Trials on an antibody Fv against the damage-inducible protein DinB

The target is damage-inducible protein DinB from the Bacteroidota/Chlorobiota group.

Target sequence: MVLVLREAWDRSNQVTIKLLEEIPEHYLSVKPSYGGRSVGAQFSHINNVRVQWLNAIDPVRYTGLILLQKDDHTYKSKIAEALRISSDRTGDLIDQSIRTDMKVKGFKNGINSFLFYLVSHDSHHRGQVITTLKSAKLNLDNKFLFDLWNSY

Starting antibody, heavy and light chains: VH: QVHLVQSGAEVKKPGASVKVSCKASGYTSTDEPMHWVRQAPGQRLEWMGWIILRSDWTRYSQKFQDRVTITRDTSASTAYMELSSLRSEDTAVYYCALPLYSSDPTLLAIWGQGTMVTVSS VL: DIVMTQSPDSLAVSLGERATINCKSSQNDFEFEFIEILVAWYQQKPGQPPKLLFYWTSIRASGVPDRFSGSGSGTDFTLTISSLQAEDVAVYYCHQPFYDHWTFGGGTKVEIK

Predicted structure:
């Protein structure tokens, strides 16, 4: 019951990691034709939004976290490691908020609103990754894309 | 309690390399970056880079990236910083430091005792 | 990278008087404008490693006397010694541990006038 939020968050991050792992490493530099973030930069953005929000919410507990930089955007292993760490720290916030009824800075309705925001944000940028690859004719397998939803 | 113990002082000639060790005791997480920082006499503290012991992921300061190599031995909870092509301006005290933001919020960073490296001909 | 700029470089203060040390961070490419940089303050005496005084801008480390106070927000941070004592003669550094790419201020040497 109390673990439901933590488990749901962990599974959402697993979807993001599974997508990242399916993408060949040399596709991480692919950009949309209109410009904007490359595929690797999109995953890096997912991580960095998590990190900056965690710090804003509880700067005492979540300081010194790792931001992915431009030089990291083409390294699948670095992006995956950062996403694992930021996901674990998000899980720590969930656990903390359940135990202490803490306020979540920037989110009046507390931890649930923050988690919906992060999940929505991750999903939004996963969609942009898939669209970027599709527009470049580097489509991922349709069965794989359908099966991602079975992670929940 | 976490405690960082560094290897002893070293005297080197220009052009040589130095390898300084930093052993963490009481440290159970391997996800925090272990940082390396130096301070030349009368100068500011300078960040050199870090390593994550679990993944062997390193990040280096642009100033040092061509000469510094940070490595680890996870079985001994030890990191190593090697600085090559030493110059006289590399004479400094070298520190390792470990932020513990996930374990104890009162421990922003624990510093090693420092290792004096003297580069002279 | 976040550049930390301390002022003054040195400060001479009479015993029992107030000492004020300032640290200013450069602007950076944060995703959100509401993100705040949090700083640490260190005291360093000759021949010794740096000693933590404050972390998260304003939280006192264990064993630090009440005469020390830390404050600030945004890009401007202050360490204050309300009544300088002889043992407070040292160099003081601000430190940005907020992101993994650590940066340090240039230091402020505090002396007795």

Every structure and every outcome here is computed, not measured, and any of them could be wrong. Residues marked heavy or light are the antibody's, numbered sequentially along each chain.

1. Trial 1 makes two edits to the starting antibody: heavy P33S in CDR-H1 and light L38W in CDR-L1. Heavy P33 packs on target I66, and light L38 packs on target P59. Can a small polar residue and a large aromatic one take over these two greasy contacts?
Result: Predicted affinity decreases, so the starting antibody remains the current lead. The model does not place the variant reliably, so its new contacts are unknown. A likely factor is that serine offers less nonpolar surface to I66 than proline does.

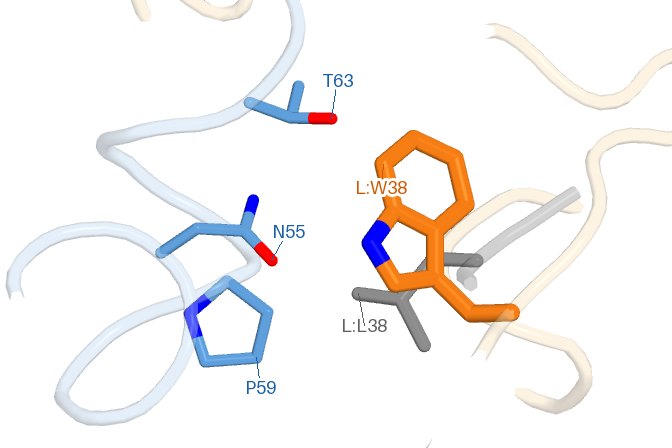
Close-up of light L38W laid onto the earlier design's pose, with the old side chain gray, the new one orange and target residues N55, P59 and T63 blue. Dashes in these pictures mark polar contacts in a single prediction; a bond that most other predictions lack is treated as absent in the text.

2. Trial 2 edits only the light chain: L38F in CDR-L1, with F98L and D100E in CDR-L3. L38 packs on target P59 and F98 on target N55. D100 packs on I66, and its side chain hydrogen-bonds to the backbone of L67. Do these fairly conservative swaps preserve the site?
Result: They do not appear to; predicted affinity decreases and the lead is unchanged. No trustworthy pose shows which edit matters. Glutamate keeps the charge of D100 but is longer, which may upset a close fit.

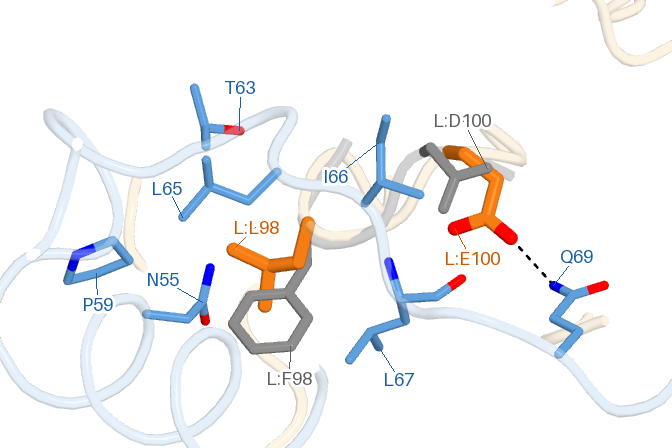
Close-up of light F98L and D100E with target residues N55, P59, T63, L65, I66, L67 and Q69.

3. Trial 3 combines heavy S55T and R59W, both in CDR-H2, with light F98Y in CDR-L3. Heavy S55 packs on and hydrogen-bonds to target E81. Heavy R59 forms a salt bridge with D72, packs on Q69 and reaches the backbone of L67 with a side-chain hydrogen bond. Light F98 packs on N55. What happens when R59 gives up its charge for an aromatic ring?
Result: The current lead stands, as predicted affinity decreases. The variant's contacts cannot be read with confidence. Tryptophan is uncharged and cannot replace the salt bridge to D72, a plausible part of the loss.

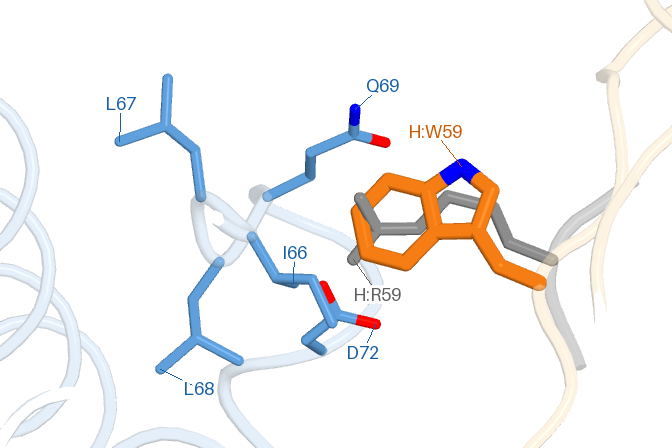
Close-up of heavy R59W laid onto the earlier design's pose, with target residues I66, L67, L68, Q69 and D72.

4. Trial 4 tries heavy R59W again, now with light E31L in CDR-L1. R59 has the contacts described in trial 3, and light E31 hydrogen-bonds to target H45. Does tryptophan fare differently in this company?
Result: Again predicted affinity decreases, and the lead is kept. The new arrangement is uncertain. Both edits remove a charged side chain from a polar contact, and leucine cannot hydrogen-bond to H45 through its side chain; the two effects cannot be separated.

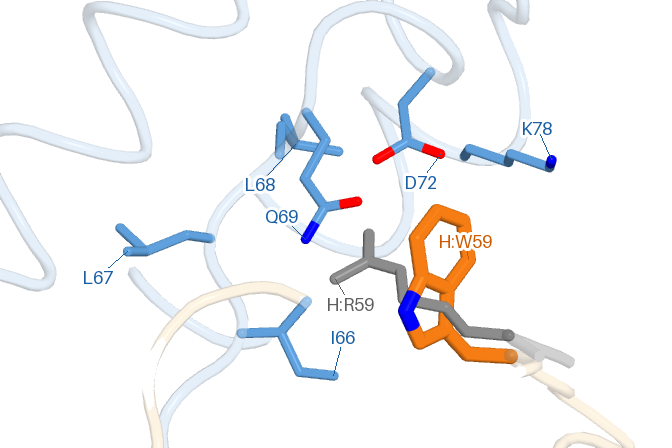
Close-up of heavy R59W laid onto the earlier design's pose, with target residues I66, L67, L68, Q69, D72 and K78.

5. Trial 5 edits heavy R54E in CDR-H2 and light F32W and E36I in CDR-L1. Heavy R54 sits near target R84, a like-charge clash. Light F32 packs on V49 and Q52, while light E36 makes only slight contact with N55 and K105. Does reversing the charge at heavy 54 relieve the clash?
Result: Whatever relief it brings, predicted affinity decreases overall, and the lead does not change. The contacts do not explain why, since the variant has no dependable pose and three edits arrived together.

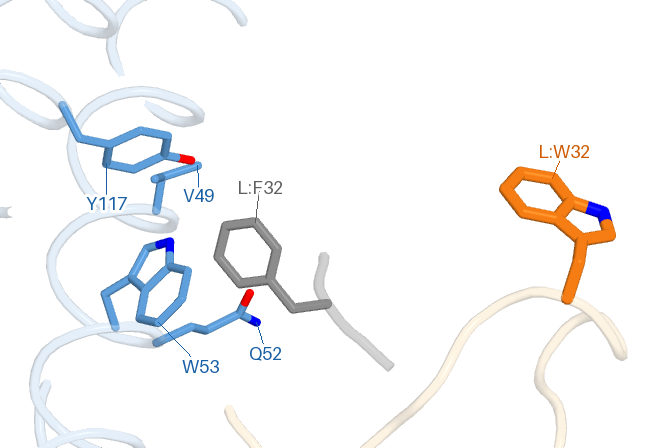
Close-up of light F32W laid onto the earlier design's pose, with target residues V49, Q52, W53 and Y117.

6. Trial 6 pairs heavy R59Y in CDR-H2 with light W56F in CDR-L2. R59 holds D72, Q69 and the L67 backbone; light W56 packs on target P59, V60 and T63. Can tyrosine, with its ring and hydroxyl, stand in for arginine while a smaller ring replaces tryptophan?
Result: Predicted affinity decreases, leaving the lead in place. The pose is too uncertain to list new contacts. Tyrosine can hydrogen-bond but lacks the positive charge that pairs with D72, which may contribute.

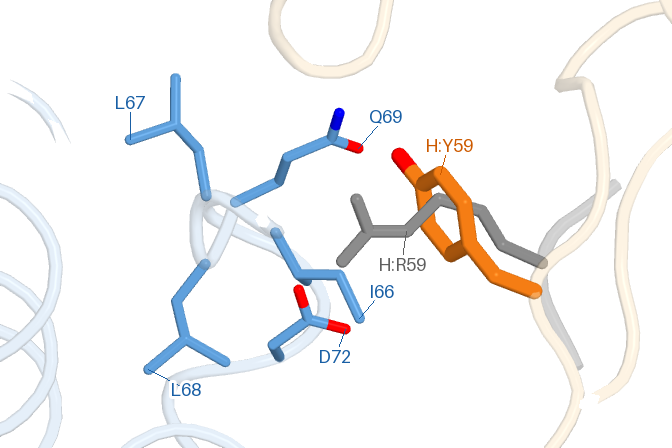
Close-up of heavy R59Y laid onto the earlier design's pose, with target residues I66, L67, L68, Q69 and D72.

7. Trial 7 keeps heavy R59Y but joins it to light Y99D in CDR-L3. Light Y99 packs on target Q52 and L67, and R59 makes the contacts already described. Is a small acid acceptable where an aromatic ring lay?
Result: The lead survives, with predicted affinity showing a decrease. No firm contacts can be assigned to the variant. Aspartate has far less surface than tyrosine to pack against L67, so lost packing is a reasonable suspect beside the lost arginine.

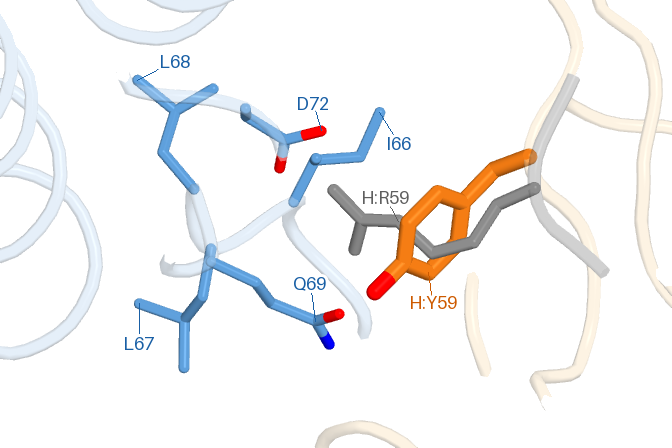
Close-up of heavy R59Y laid onto the earlier design's pose, with target residues I66, L67, L68, Q69 and D72.

8. Trial 8 changes light I59F in CDR-L2 and light D100W in CDR-L3. I59 has no steady contact with the target. D100 packs on I66, and its side chain hydrogen-bonds to the L67 backbone. Does more aromatic surface help here?
Result: It does not seem to: predicted affinity decreases and the lead holds. The variant's placement is unclear. Tryptophan is much bulkier than aspartate, and this spot may have little room for a larger side chain.

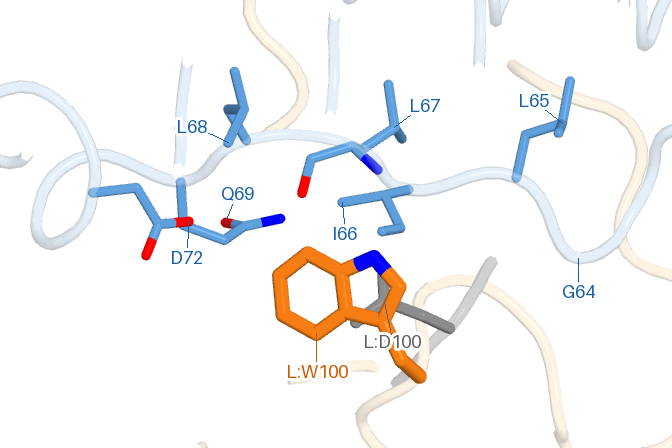
Close-up of light D100W with target residues G64, L65, I66, L67, L68, Q69 and D72.

9. Trial 9 edits heavy D31Y in CDR-H1 and light I35N in CDR-L1. Heavy D31 forms a salt bridge with target R84 but lies close to E81, another acid. Light I35 packs on Q52. Is it worth trading that salt bridge for a neutral ring, and a greasy side chain for a polar one?
Result: Predicted affinity increases by a large margin, and both edits enter the current lead. Heavy Y31 now packs on I85 and D88 and hydrogen-bonds to D88. Light N35 hydrogen-bonds to N55 and to the Q52 backbone, and the unedited heavy R54 gains a salt bridge with E81. Removing an acid from beside E81 probably helps, though the share of each edit is unknown.

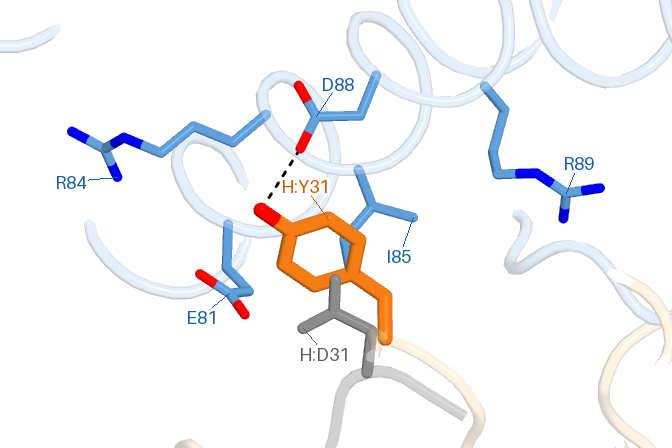
Close-up of heavy D31Y with target residues E81, R84, I85, D88 and R89.

10. Trial 10 builds on that lead with heavy S55N and R59I in CDR-H2 and light P97T in CDR-L3. Heavy S55 now only grazes E81, and light P97 lightly touches T63 and G64. R59 still holds D72, Q69 and the L67 backbone. Can a purely nonpolar side chain serve at heavy 59?
Result: Predicted affinity decreases sharply, so none of the three is carried forward. The new contacts are unresolved. Isoleucine can neither pair with D72 nor hydrogen-bond through its side chain, a likely contributor.

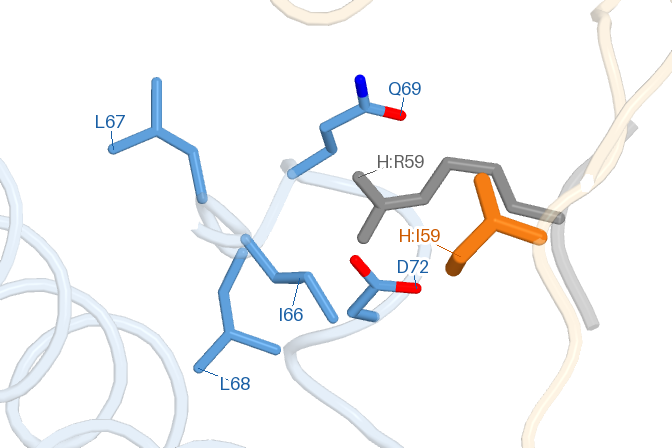
Close-up of heavy R59I laid onto the earlier design's pose, with target residues I66, L67, L68, Q69 and D72.

11. Trial 11 edits three light-chain positions: E33P and N35Q in CDR-L1, and P97Q in CDR-L3. E33 has no steady target contact, N35 hydrogen-bonds to N55 and the Q52 backbone, and P97 brushes T63 and G64. Does reshaping this side of the site pay?
Result: Predicted affinity increases, and all three edits join the lead. P33 packs on target W53, Q35 on A56 and Q97 on G64. Light Y99 gains packing on Q52 and L65, while the N35 hydrogen bonds and the F98 contact with N55 disappear. Replacing an idle acid with a proline that packs on W53 may help offset those losses.

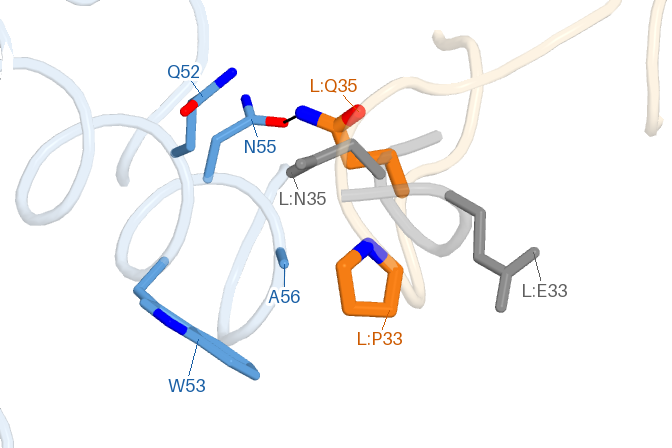
Close-up of light N35Q and E33P with target residues Q52, W53, N55 and A56.

12. Trial 12 edits heavy M34I in CDR-H1 and light H101L in CDR-L3. Neither old residue has a steady target contact. Can changes behind the contact surface matter?
Result: Predicted affinity increases, and both edits are kept in the lead. Heavy I34 still makes no steady contact, and light L101 only skims Q69. The light D100 side chain regains a hydrogen bond to the L67 backbone, but light L38 loses packing on V60 and light Q97 on G64. These mixed changes do not clearly explain the gain.

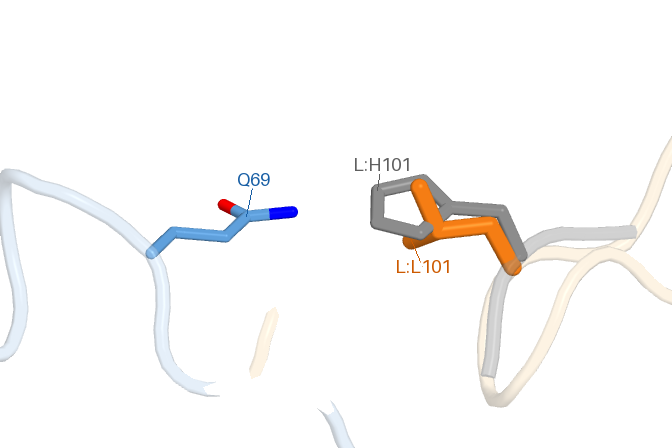
Close-up of light H101L with target residue Q69.

13. Trial 13 edits heavy R54K and W57R, both in CDR-H2. R54 packs on and forms a salt bridge with target E81. W57 packs on I66, L68, K78, E81 and A82. Is positive charge enough here, without arginine at 54 or the ring at 57?
Result: Predicted affinity decreases sharply, and the lead is retained. The variant's pose is not reliable. Arginine at 57 gives up a broad aromatic surface and brings positive charge towards K78, which probably hurts; the effect of R54K alone is unknown.

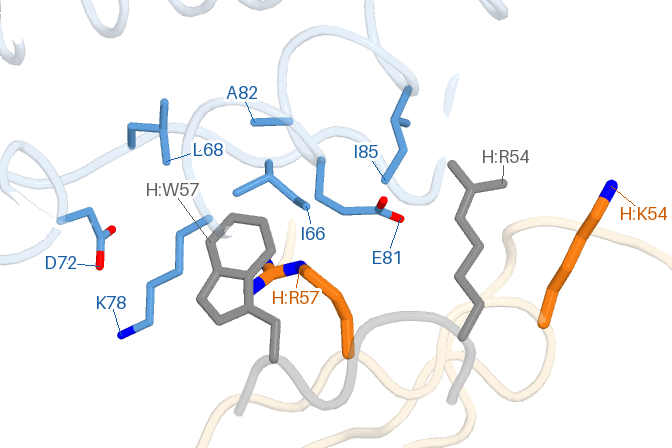
Close-up of heavy W57R and R54K with target residues I66, L68, D72, K78, E81, A82 and I85.

14. Trial 14 edits heavy I52L and L53P in CDR-H2. I52 packs on target I66, while L53 has no steady target contact. Does rearranging this nonpolar stretch change the balance?
Result: Predicted affinity is essentially unchanged, so the lead stays as it was. L52 packs on E81 and I85 instead of I66, and P53 still lacks a steady contact. Heavy Y31 gains packing on D88 as heavy S55 loses its packing on E81. Leucine and isoleucine are similar in size and greasiness, which fits the small effect.

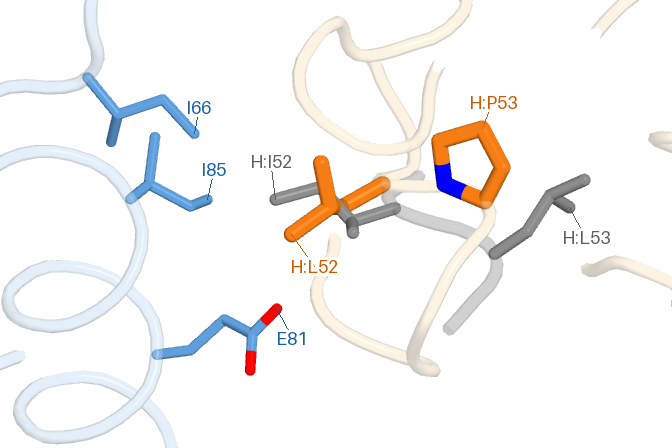
Close-up of heavy I52L and L53P with target residues I66, E81 and I85.

The overall best is the lead from trial 12, with heavy D31Y and M34I and light E33P, I35Q, P97Q and H101L. Its predicted affinity is far above that of the starting antibody.

Final antibody, heavy and light chains: VH: QVHLVQSGAEVKKPGASVKVSCKASGYTSTYEPIHWVRQAPGQRLEWMGWIILRSDWTRYSQKFQDRVTITRDTSASTAYMELSSLRSEDTAVYYCALPLYSSDPTLLAIWGQGTMVTVSS VL: DIVMTQSPDSLAVSLGERATINCKSSQNDFEFPFQEILVAWYQQKPGQPPKLLFYWTSIRASGVPDRFSGSGSGTDFTLTISSLQAEDVAVYYCHQQFYDLWTFGGGTKVEIK

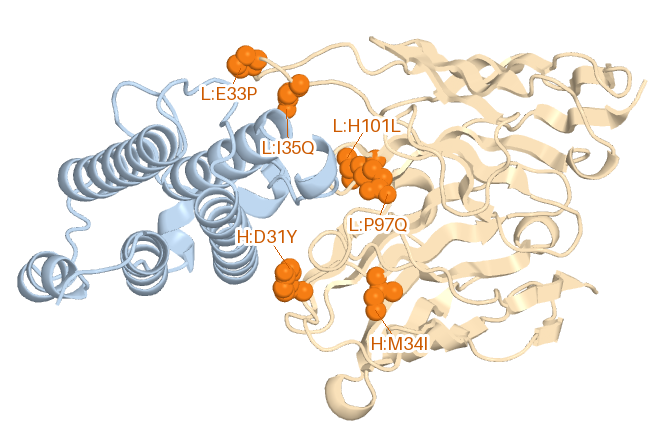
The whole final complex, with the target pale blue, the binder pale orange and the side chains that differ from the start shown as orange spheres.

What this target wants from a binder, as far as the predictions favor it, is a greasy, aromatic centre framed by well-placed charges. On the heavy chain, W57 covers target I66, L68 and A82, and a large aromatic looks right there. R59 suits D72, Q69 and the L67 backbone: tryptophan, tyrosine and isoleucine all came with losses, though always beside other edits. R54 pairs with E81 in the final design, and neither glutamate nor lysine came through in its combination. Position 31 favors a neutral aromatic over an acid near E81, while position 52 accepts isoleucine or leucine against the nonpolar patch.

On the light chain, Y99 and D100 hold the loop around L65 to L67. Keeping aspartate at 100 is the safer choice, since glutamate and tryptophan both accompanied declines. Leucine at 38 suits P59 better than bulkier rings appear to, and P33 and F32 pack on W53. Polar side chains are welcome at 35. The predictions advise against unpaired acids near E81, extra positive charge near K78, and loss of the arginine facing D72. Because most edits were tested together, these remain working preferences rather than proven rules.